The target was a phage ABA sandwich domain-containing protein from Brevundimonas.

Target sequence: MADMQELIARLEAAEVGSRELDAVVWAATNGYELVRFDGAGWLYKMHAEDIQRHERTGFIPGFSQSIDAALALADRIIPGWWIELRRYSDGWYVKVAPHSSKEADALQGFQKPAAIALCIAILKAKAQGDER

Starting minibinder sequence: MERIKNVLPFTLKLRPDGSLTVKVIYRDDDKIKEAEYEIDDFEIYELGDGDELLVVFRGDEPIEIEYSSKYKER

Computed backbone of the complex, before any changes:
């Protein structure tokens, strides 16, 4: 929970996407702990219990840099939810909600890049689902 | 190909059944107008540090939206 809120705040402050943001979103949505970032790959821990394993991945989707990648993330994290992207002069407002939910119940993200705004909404949805 | 200028807010909505709609609100001759289209796909091109967008919609009728933050509030 605290890690997810911190990530959301980072995205809300980030006006430009980056591979670092992509890796943090990727780790958070998979339940991994990010260990190291070297610009071309990532070391991460898949298990928190008793054995730390570090896997490097040379490719992480551009969640904060590509609306297509962020939409694919949405399909995995919030399957079947509706998504609304609205462009205003200062950036993108993105709303997501379960299939039958009212707009007033939608979770919302805002940022200048559409991909980041969508990532924010997705992470809020994941954080809410983790509360059970 | 139709290009809509003086776009105010616009909305892209993706529904669970895979359908896409776009709603455009724009100023034409000092009147606020609204148009809504069913589309198959879209691409967004950011220009001028994000101050300008070109959004291309694919469907039965190709449509382009030209958006600039410099023309808001008219």
């Amino acid at each position: 929970m605290a890690d997810m809120q911190e990530l959301i705040a980072r995205l809300e402050a980030a006006e430009v996407g980056s591979r670092e943001l992509d890796a943090v979103v990727w780790a958070a949505t998979n339940g991994y702990e990010l260990v190291r970032f070297d610009g071309a790959g990532w070391l991460y821990k898949m298990h928190a219990e008793d054995i730390q394993r570090h896997e490097r991945t040379g490719f992480i989707p551009g969640f904060s840099q590509s609306i297509d990648a962020a939409l694919a993330l949405a399909d995995r994290i919030i399957p079947g939810w509706w998504i609304e992207l609205r462009r205003y002069s200062d950036g993108w407002y993105v709303k997501v909600a379960p299939h039958s939910s009212k707009e007033a119940d939608a979770l919302q993200g805002f940022q200048k890049p559409a991909a980041i705004a969508l990532c924010i909404a997705i992470l809020k949805a994941k954080a809410q689902g983790d509360e059970r | 190909m139709e290009r809509i200028k003086n776009v105010l807010p616009f909305t892209l909505k993706l529904r669970p059944d895979g359908s896409l709609t776009v709603k455009v609100i724009y100023r034409d001759d000092d009147k606020i107008k609204e148009a809504e289209y069913e589309i198959d796909d879209f691409e967004i091109y950011e220009l001028g540090d994000g101050d300008e967008l070109l959004v291309v919609f694919r469907g039965d009728e190709p449509i382009e939206i030209e958006y600039s933050s410099k023309y808001k509030e008219r």

All structures and binding outcomes described here were predicted by computation, and none was measured.

## Candidate 1: p.Leu12Tyr and p.Leu14Phe

Two leucines in the binder's second strand became aromatic residues. The starting design, which served as the first template, had no reliable placement on the target and so no assignable contacts. Following these substitutions, the binder was predicted to bind less tightly. It remained unplaced, leaving the loss unexplained, and both leucines were retained.

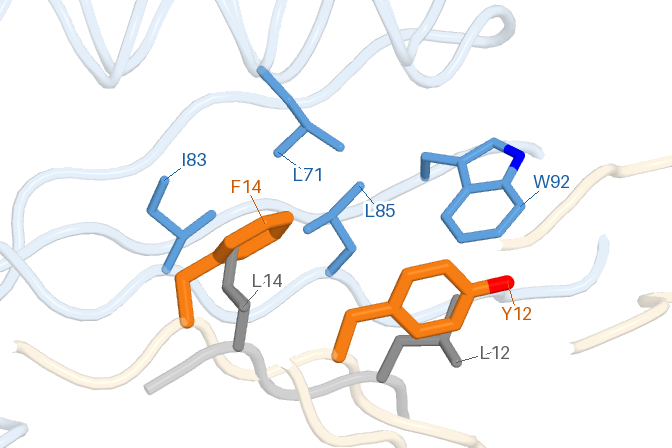
Binder substitutions p.Leu12Tyr and p.Leu14Phe, with old side chains gray, new ones orange, and target Leu71, Ile83, Leu85 and Trp92 blue. Each close-up shows one of several predicted models, with close polar atoms joined by dashes; the text follows the consensus of the predictions, so the two can differ.

## Candidate 2: p.Ser69Glu

Binder Ser69, a loop residue with no assignable partner, became a longer, negatively charged glutamate. With this substitution introduced, binding was expected to weaken. No dependable complex emerged to suggest why, and the template stood.

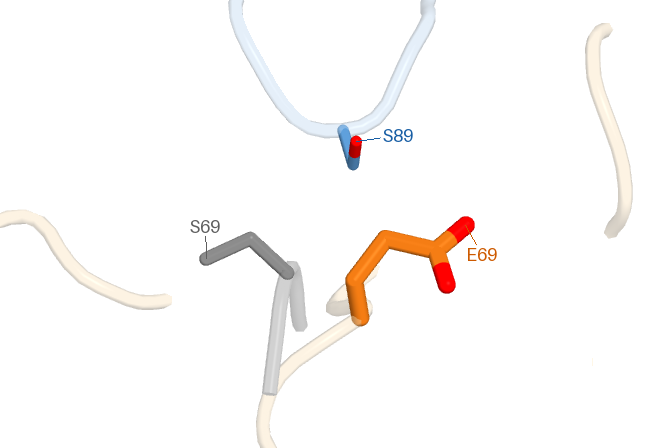
Binder p.Ser69Glu with target Ser89.

## Candidate 3: p.Leu12Ile

Binder Leu12, still without defined contacts in the second strand, was exchanged for its isomer isoleucine. The binding prediction was a large gain, and this candidate became the template.

The binder now had a defined position, in which Ile12 packed against target Leu85 and the two backbones shared a hydrogen bond. Isoleucine branches at its beta carbon and favors an extended backbone, so it probably helped hold the strand in shape for pairing with the target's strand.

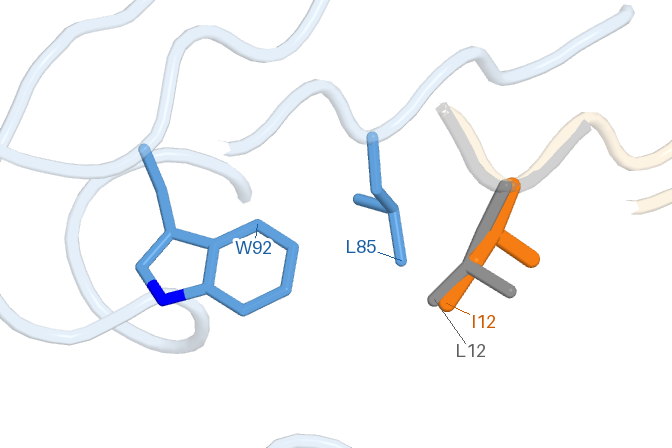
Binder p.Leu12Ile with target Leu85 and Trp92.

## Candidate 4: p.Lys13Thr

Binder Lys13, which lay against target Trp82 from the same strand, became threonine. The resulting binder was predicted to bind about as tightly as the template. Thr13 touched target Trp82 and Glu84, and binder Arg15 also settled against Trp82. These added contacts brought no evident benefit, and the substitution was not adopted.

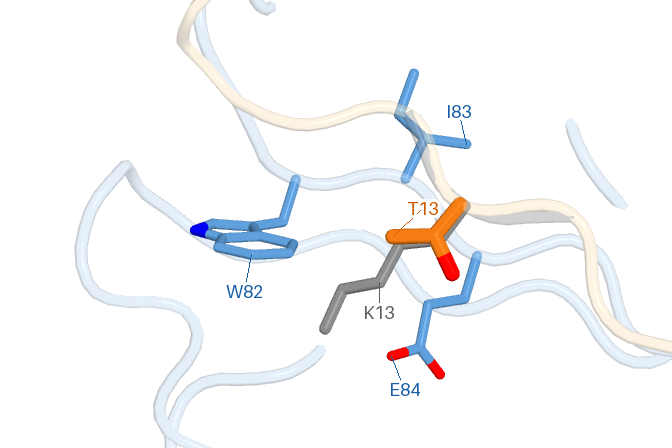
Binder p.Lys13Thr with target Trp82, Ile83 and Glu84.

## Candidate 5: p.Ser69Gly and p.Glu73Leu

Two loop residues near the binder's C-terminus changed together. Ser69 had rested against target Ser89, while Glu73 had packed against target Tyr88 and hydrogen-bonded to the backbone and side chain of Ser89. With glycine and leucine introduced, modelled binding weakened greatly, and the pair was discarded. The binder could no longer be placed reliably, and this comparison could not separate the effects of the two substitutions.

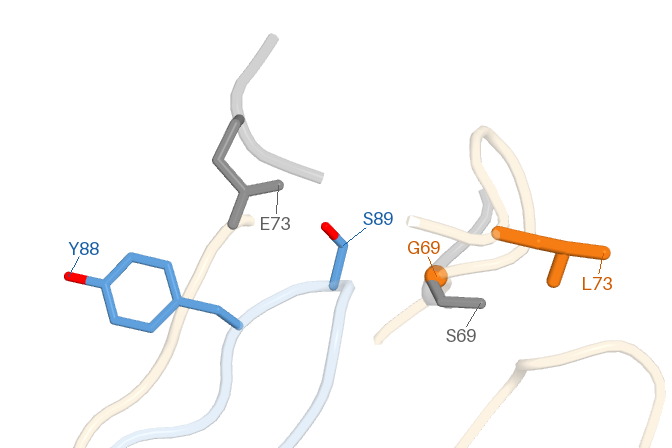
Binder p.Ser69Gly and p.Glu73Leu, overlaid on the template's pose, with target Tyr88 and Ser89.

## Candidate 6: p.Pro9Ala

Binder Pro9, which met target Tyr88 from the second strand, became alanine. The binding prediction was a loss, so proline stayed. Ala9 still reached Tyr88, but binder Glu73 lost its contacts with target Tyr88 and Ser89. The rigid proline ring may have helped organize this end of the interface.

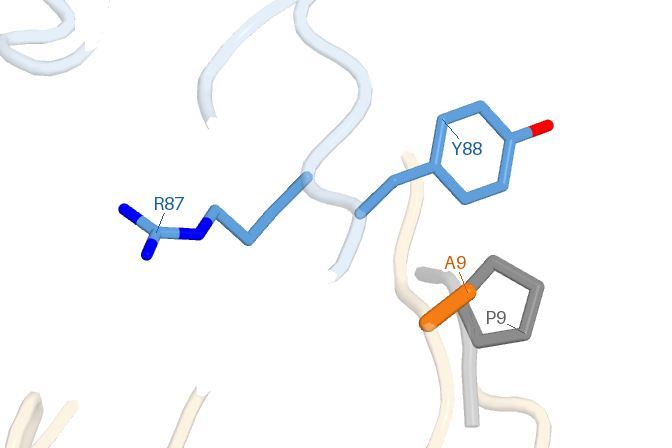
Binder p.Pro9Ala with target Arg87 and Tyr88.

## Candidate 7: p.Arg58Lys

Arg58, in the binder's sixth strand, had no persistent contact with the target. Following its replacement by lysine, which preserved the charge, the binder was predicted to bind less tightly, and arginine was kept.

Lys58 found no lasting partner either. Elsewhere, binder Glu52 gained a salt bridge to target Arg87, while binder Phe42, Leu53 and Ser69 lost their packing against target Leu85, Arg87 and Ser89, respectively. The effect was presumably indirect, perhaps passing through the binder's fold.

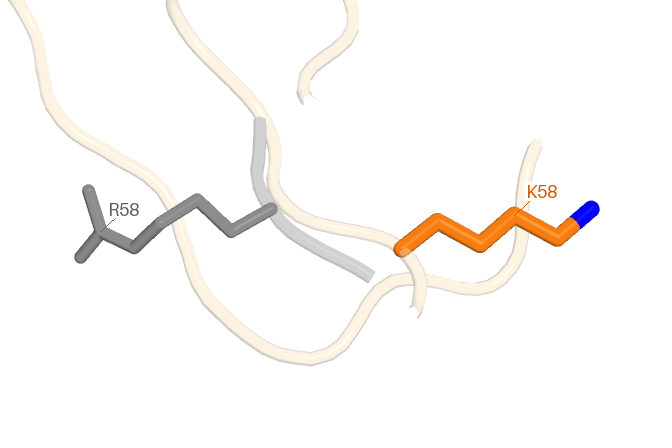
Binder p.Arg58Lys, with the template overlaid on the new pose and no target residue near enough to draw.

## Candidate 8: p.Glu73Leu

Binder Glu73, the loop partner of target Tyr88 and Ser89, became leucine, this time with Ser69 intact. With this substitution alone, binding was expected to weaken sharply, and the template was unchanged. The complex again became uncertain, so leucine was enough to cause a loss like that of candidate 5. A flexible hydrophobic side chain may have been poorly suited to this terminal loop.

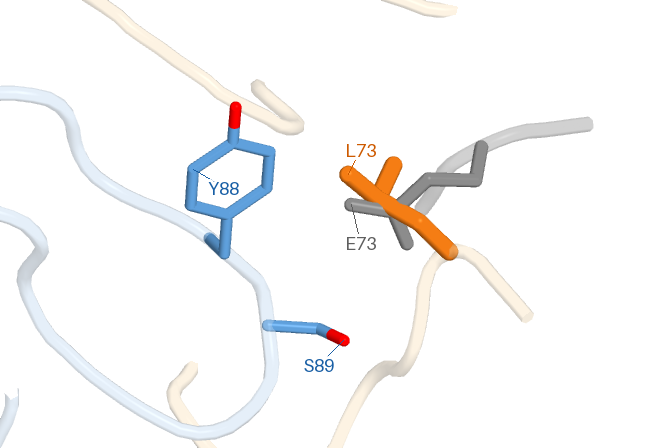
Binder p.Glu73Leu with target Tyr88 and Ser89.

## Candidate 9: p.Ile12Leu and p.Leu14Met

Binder Ile12 reverted to leucine and Leu14 became methionine. They had engaged target Leu85 and Ile83, respectively, through both packing and backbone hydrogen bonds. The binding prediction was a large loss, and neither substitution was kept. Like the starting design, this candidate had no settled position. That cast suspicion on the return of Leu12, although methionine may have contributed.

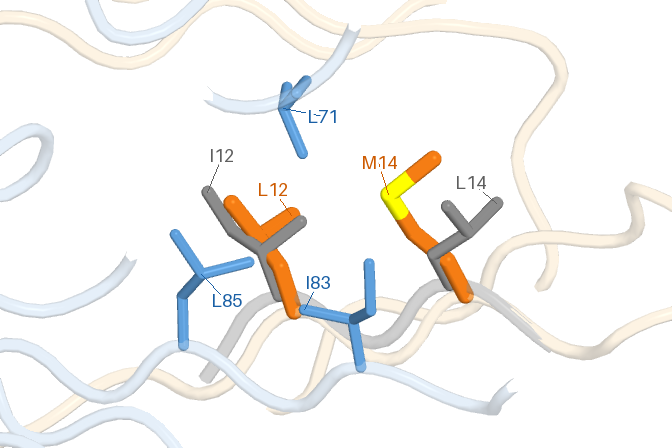
Binder p.Ile12Leu and p.Leu14Met with target Leu71, Ile83 and Leu85.

## Candidate 10: p.Ile12Phe

Binder Ile12, paired with target Leu85, was enlarged to phenylalanine. Following this substitution, the binder was predicted to bind less tightly, so isoleucine remained.

Phe12 preserved the interactions with Leu85 and also reached target Trp92. However, binder Phe42 lost contact with Leu85, and binder Glu73 with target Tyr88 and the Ser89 backbone. The bulky ring probably made its extra contact at the expense of the surrounding fit.

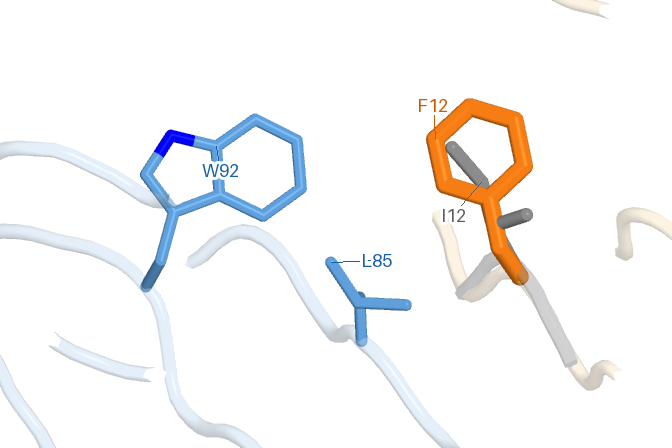
Binder p.Ile12Phe with target Leu85 and Trp92.

## Candidate 11: p.Phe10Ile

Phe10, in the binder's second strand, had shared a backbone hydrogen bond with target Arg87 and packed against Arg87 and Trp92. With isoleucine introduced, computed binding weakened, and the substitution was dropped.

Ile10 kept only the backbone bond. Binder Ile12 and Leu53 now touched Trp92 and binder Glu46 formed a salt bridge with Arg87, but binder Phe42, Tyr67 and Glu73 each lost a contact. A broad aromatic face apparently suited the flat arginine and tryptophan groups better than a compact, branched side chain did.

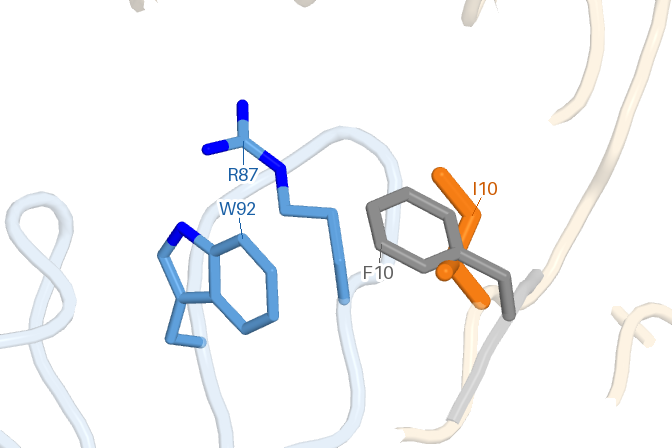
Binder p.Phe10Ile with target Arg87 and Trp92.

## Candidate 12: p.Glu73Pro

Binder Glu73, which packed against target Tyr88 and hydrogen-bonded to target Ser89, became proline. The binding prediction was a gain, and this candidate became the template.

Pro73 only grazed Ser89, while binder Leu53 gained contact with target Trp92. The glutamate's hydrogen bonds were therefore dispensable in the model. Proline restricts the backbone as leucine cannot, so a stiffer loop may explain why the two replacements fared so differently.

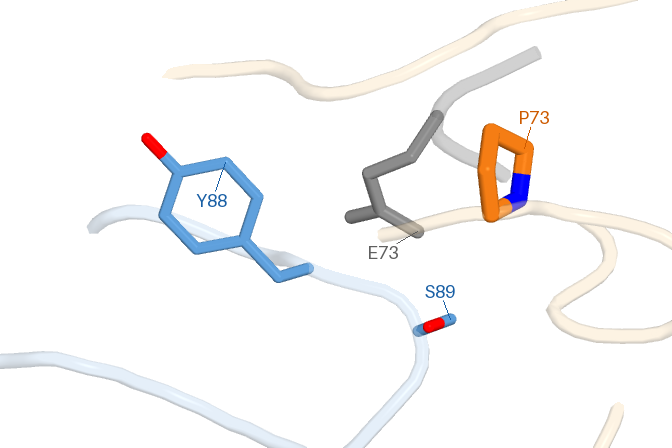
Binder p.Glu73Pro with target Tyr88 and Ser89.

## Candidate 13: p.Leu14Lys

Binder Leu14 had met target Ile83 through both backbone and side chain. Following its replacement by lysine, the binder was expected to bind less tightly, and leucine was retained.

Lys14 kept both interactions and added a salt bridge to target Asp75. Binder Glu52 engaged target Arg87 and Trp92 in place of binder Leu53, and binder Ser69 left target Ser89. The new charge pairs probably failed to repay the lost packing and the cost of placing a charge beside hydrophobic Ile83.

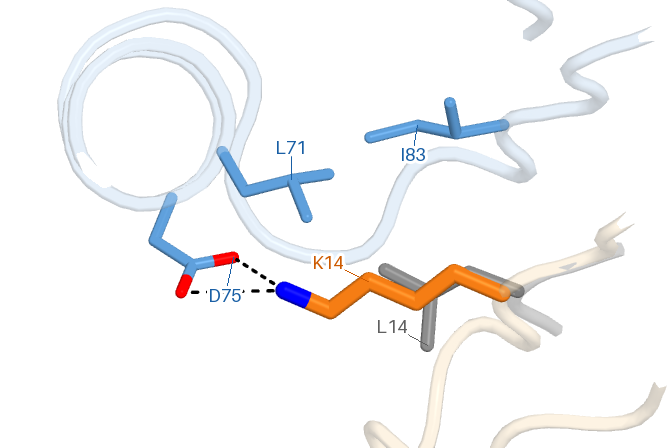
Binder p.Leu14Lys with target Leu71, Asp75 and Ile83.

## Candidate 14: p.Leu14Val and p.Tyr67Val

Valine replaced both binder Leu14, the partner of target Ile83, and Tyr67 in the binder's seventh strand. The tyrosine had lain against target Arg87 and hydrogen-bonded to the backbone of target Tyr88 and Ser89. The binding prediction was a large loss, and the template stood.

No reliable complex remained. Valine is shorter than either residue and lacks a hydroxyl, so it may have fallen short at either site or at both.

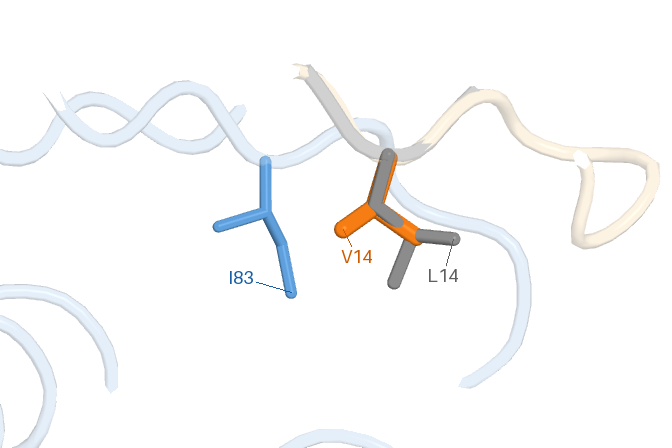
Binder p.Leu14Val with target Ile83.

## Candidate 15: p.Pro16Thr

Pro16, in the loop after the binder's second strand, had nestled against target Trp82 and His99. With threonine introduced, predicted binding weakened greatly, so proline stayed.

Thr16 instead touched target Ala74, Asp75 and Ile83 and hydrogen-bonded to the target backbone at Ile78, Gly80 and Trp81. Binder Arg15 and Tyr67 gained contacts, while Phe42 and Ser69 lost others. The new hydrogen bonds seemingly could not replace a rigid ring seated against aromatic side chains.

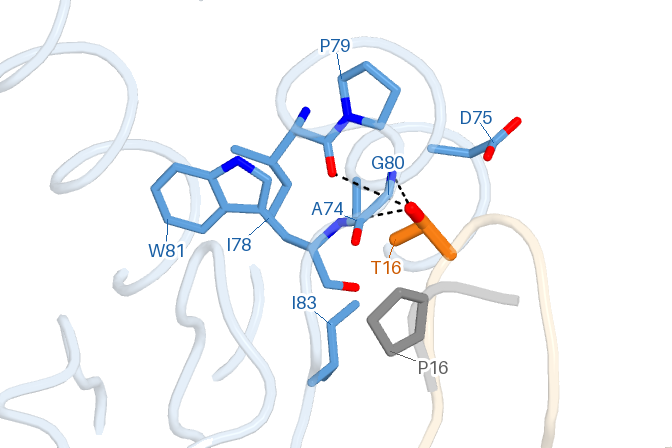
Binder p.Pro16Thr, with the template overlaid on the new pose, beside target Ala74, Asp75, Ile78, Pro79, Gly80, Trp81 and Ile83.

## Candidate 16: p.Glu2Ile and p.Lys13Thr

Glu2, in the binder's first strand, had no lasting target contact. In this template, binder Lys13 touched target Trp82 and Glu84 and formed a salt bridge with the latter. Following their replacement by isoleucine and threonine, respectively, the binder was predicted to bind more tightly, and both substitutions were kept.

Ile2 had no steady partner either. Thr13 retained the packing without the salt bridge, and binder Ile12 lost its packing against target Leu85, so the contacts did not explain the gain. Both new residues favor strands and may have steadied the fold. Neither could be credited alone, since p.Lys13Thr had been tried singly only on an earlier template, with little effect.

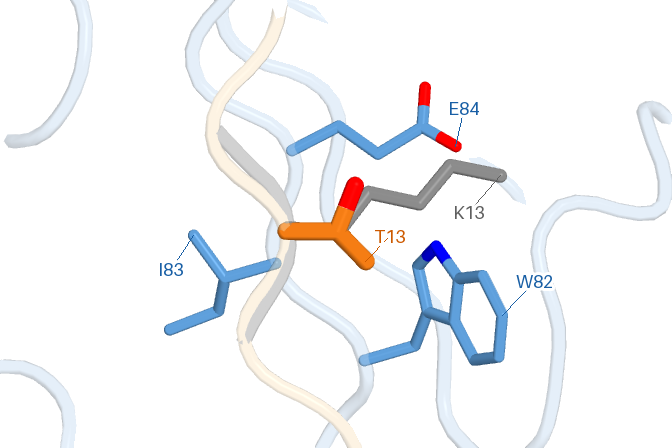
Binder p.Lys13Thr with target Trp82, Ile83 and Glu84.

## The final design and the target's preferences

Candidate 16 was the best design, with predicted binding far better than at the start. It carried p.Glu2Ile, p.Leu12Ile, p.Lys13Thr and p.Glu73Pro.

Final sequence: MIRIKNVLPFTITLRPDGSLTVKVIYRDDDKIKEAEYEIDDFEIYELGDGDELLVVFRGDEPIEIEYSSKYKPR

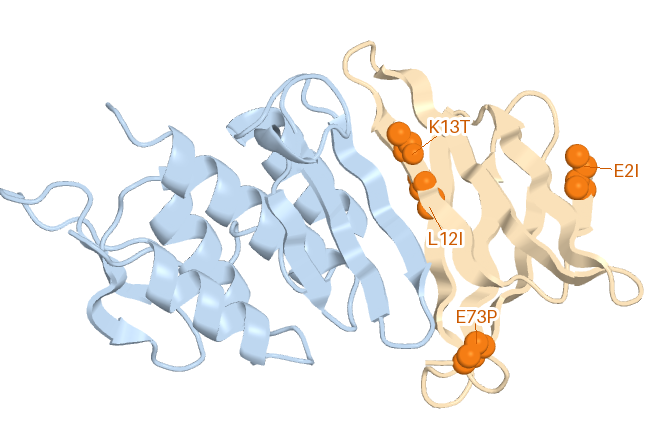
The final complex, with the target pale blue, the binder pale orange and side chains that differ from the start as orange spheres.

The predictions favored a binder strand whose positions 10, 12 and 14 paired backbone to backbone with target Arg87, Leu85 and Ile83. The preferred side chains were an aromatic ring at 10, beta-branched isoleucine at 12 and hydrophobic leucine at 14. Between them, Thr11 met target Arg86, and Thr13 met target Trp82 and Glu84 without needing a charge. Prolines at 9 and 16 flanked this stretch and rested against the target's aromatic rings.

Around the strand, binder Phe42 covered target Ile67, Leu71 and Leu85, binder Ile44 and Leu53 met target Trp92, and binder Tyr67 and Ser69 engaged the target from Arg87 to Ser89. Away from the main contacts, the predictions favored proline at 73 and arginine over lysine at 58.

They disfavored leucine at 12 or 73, extra bulk at 12, lysine at 14, and removal of the rings at 9, 10 or 16. Candidates that gained salt bridges or hydrogen bonds while giving up established packing were predicted to bind less well.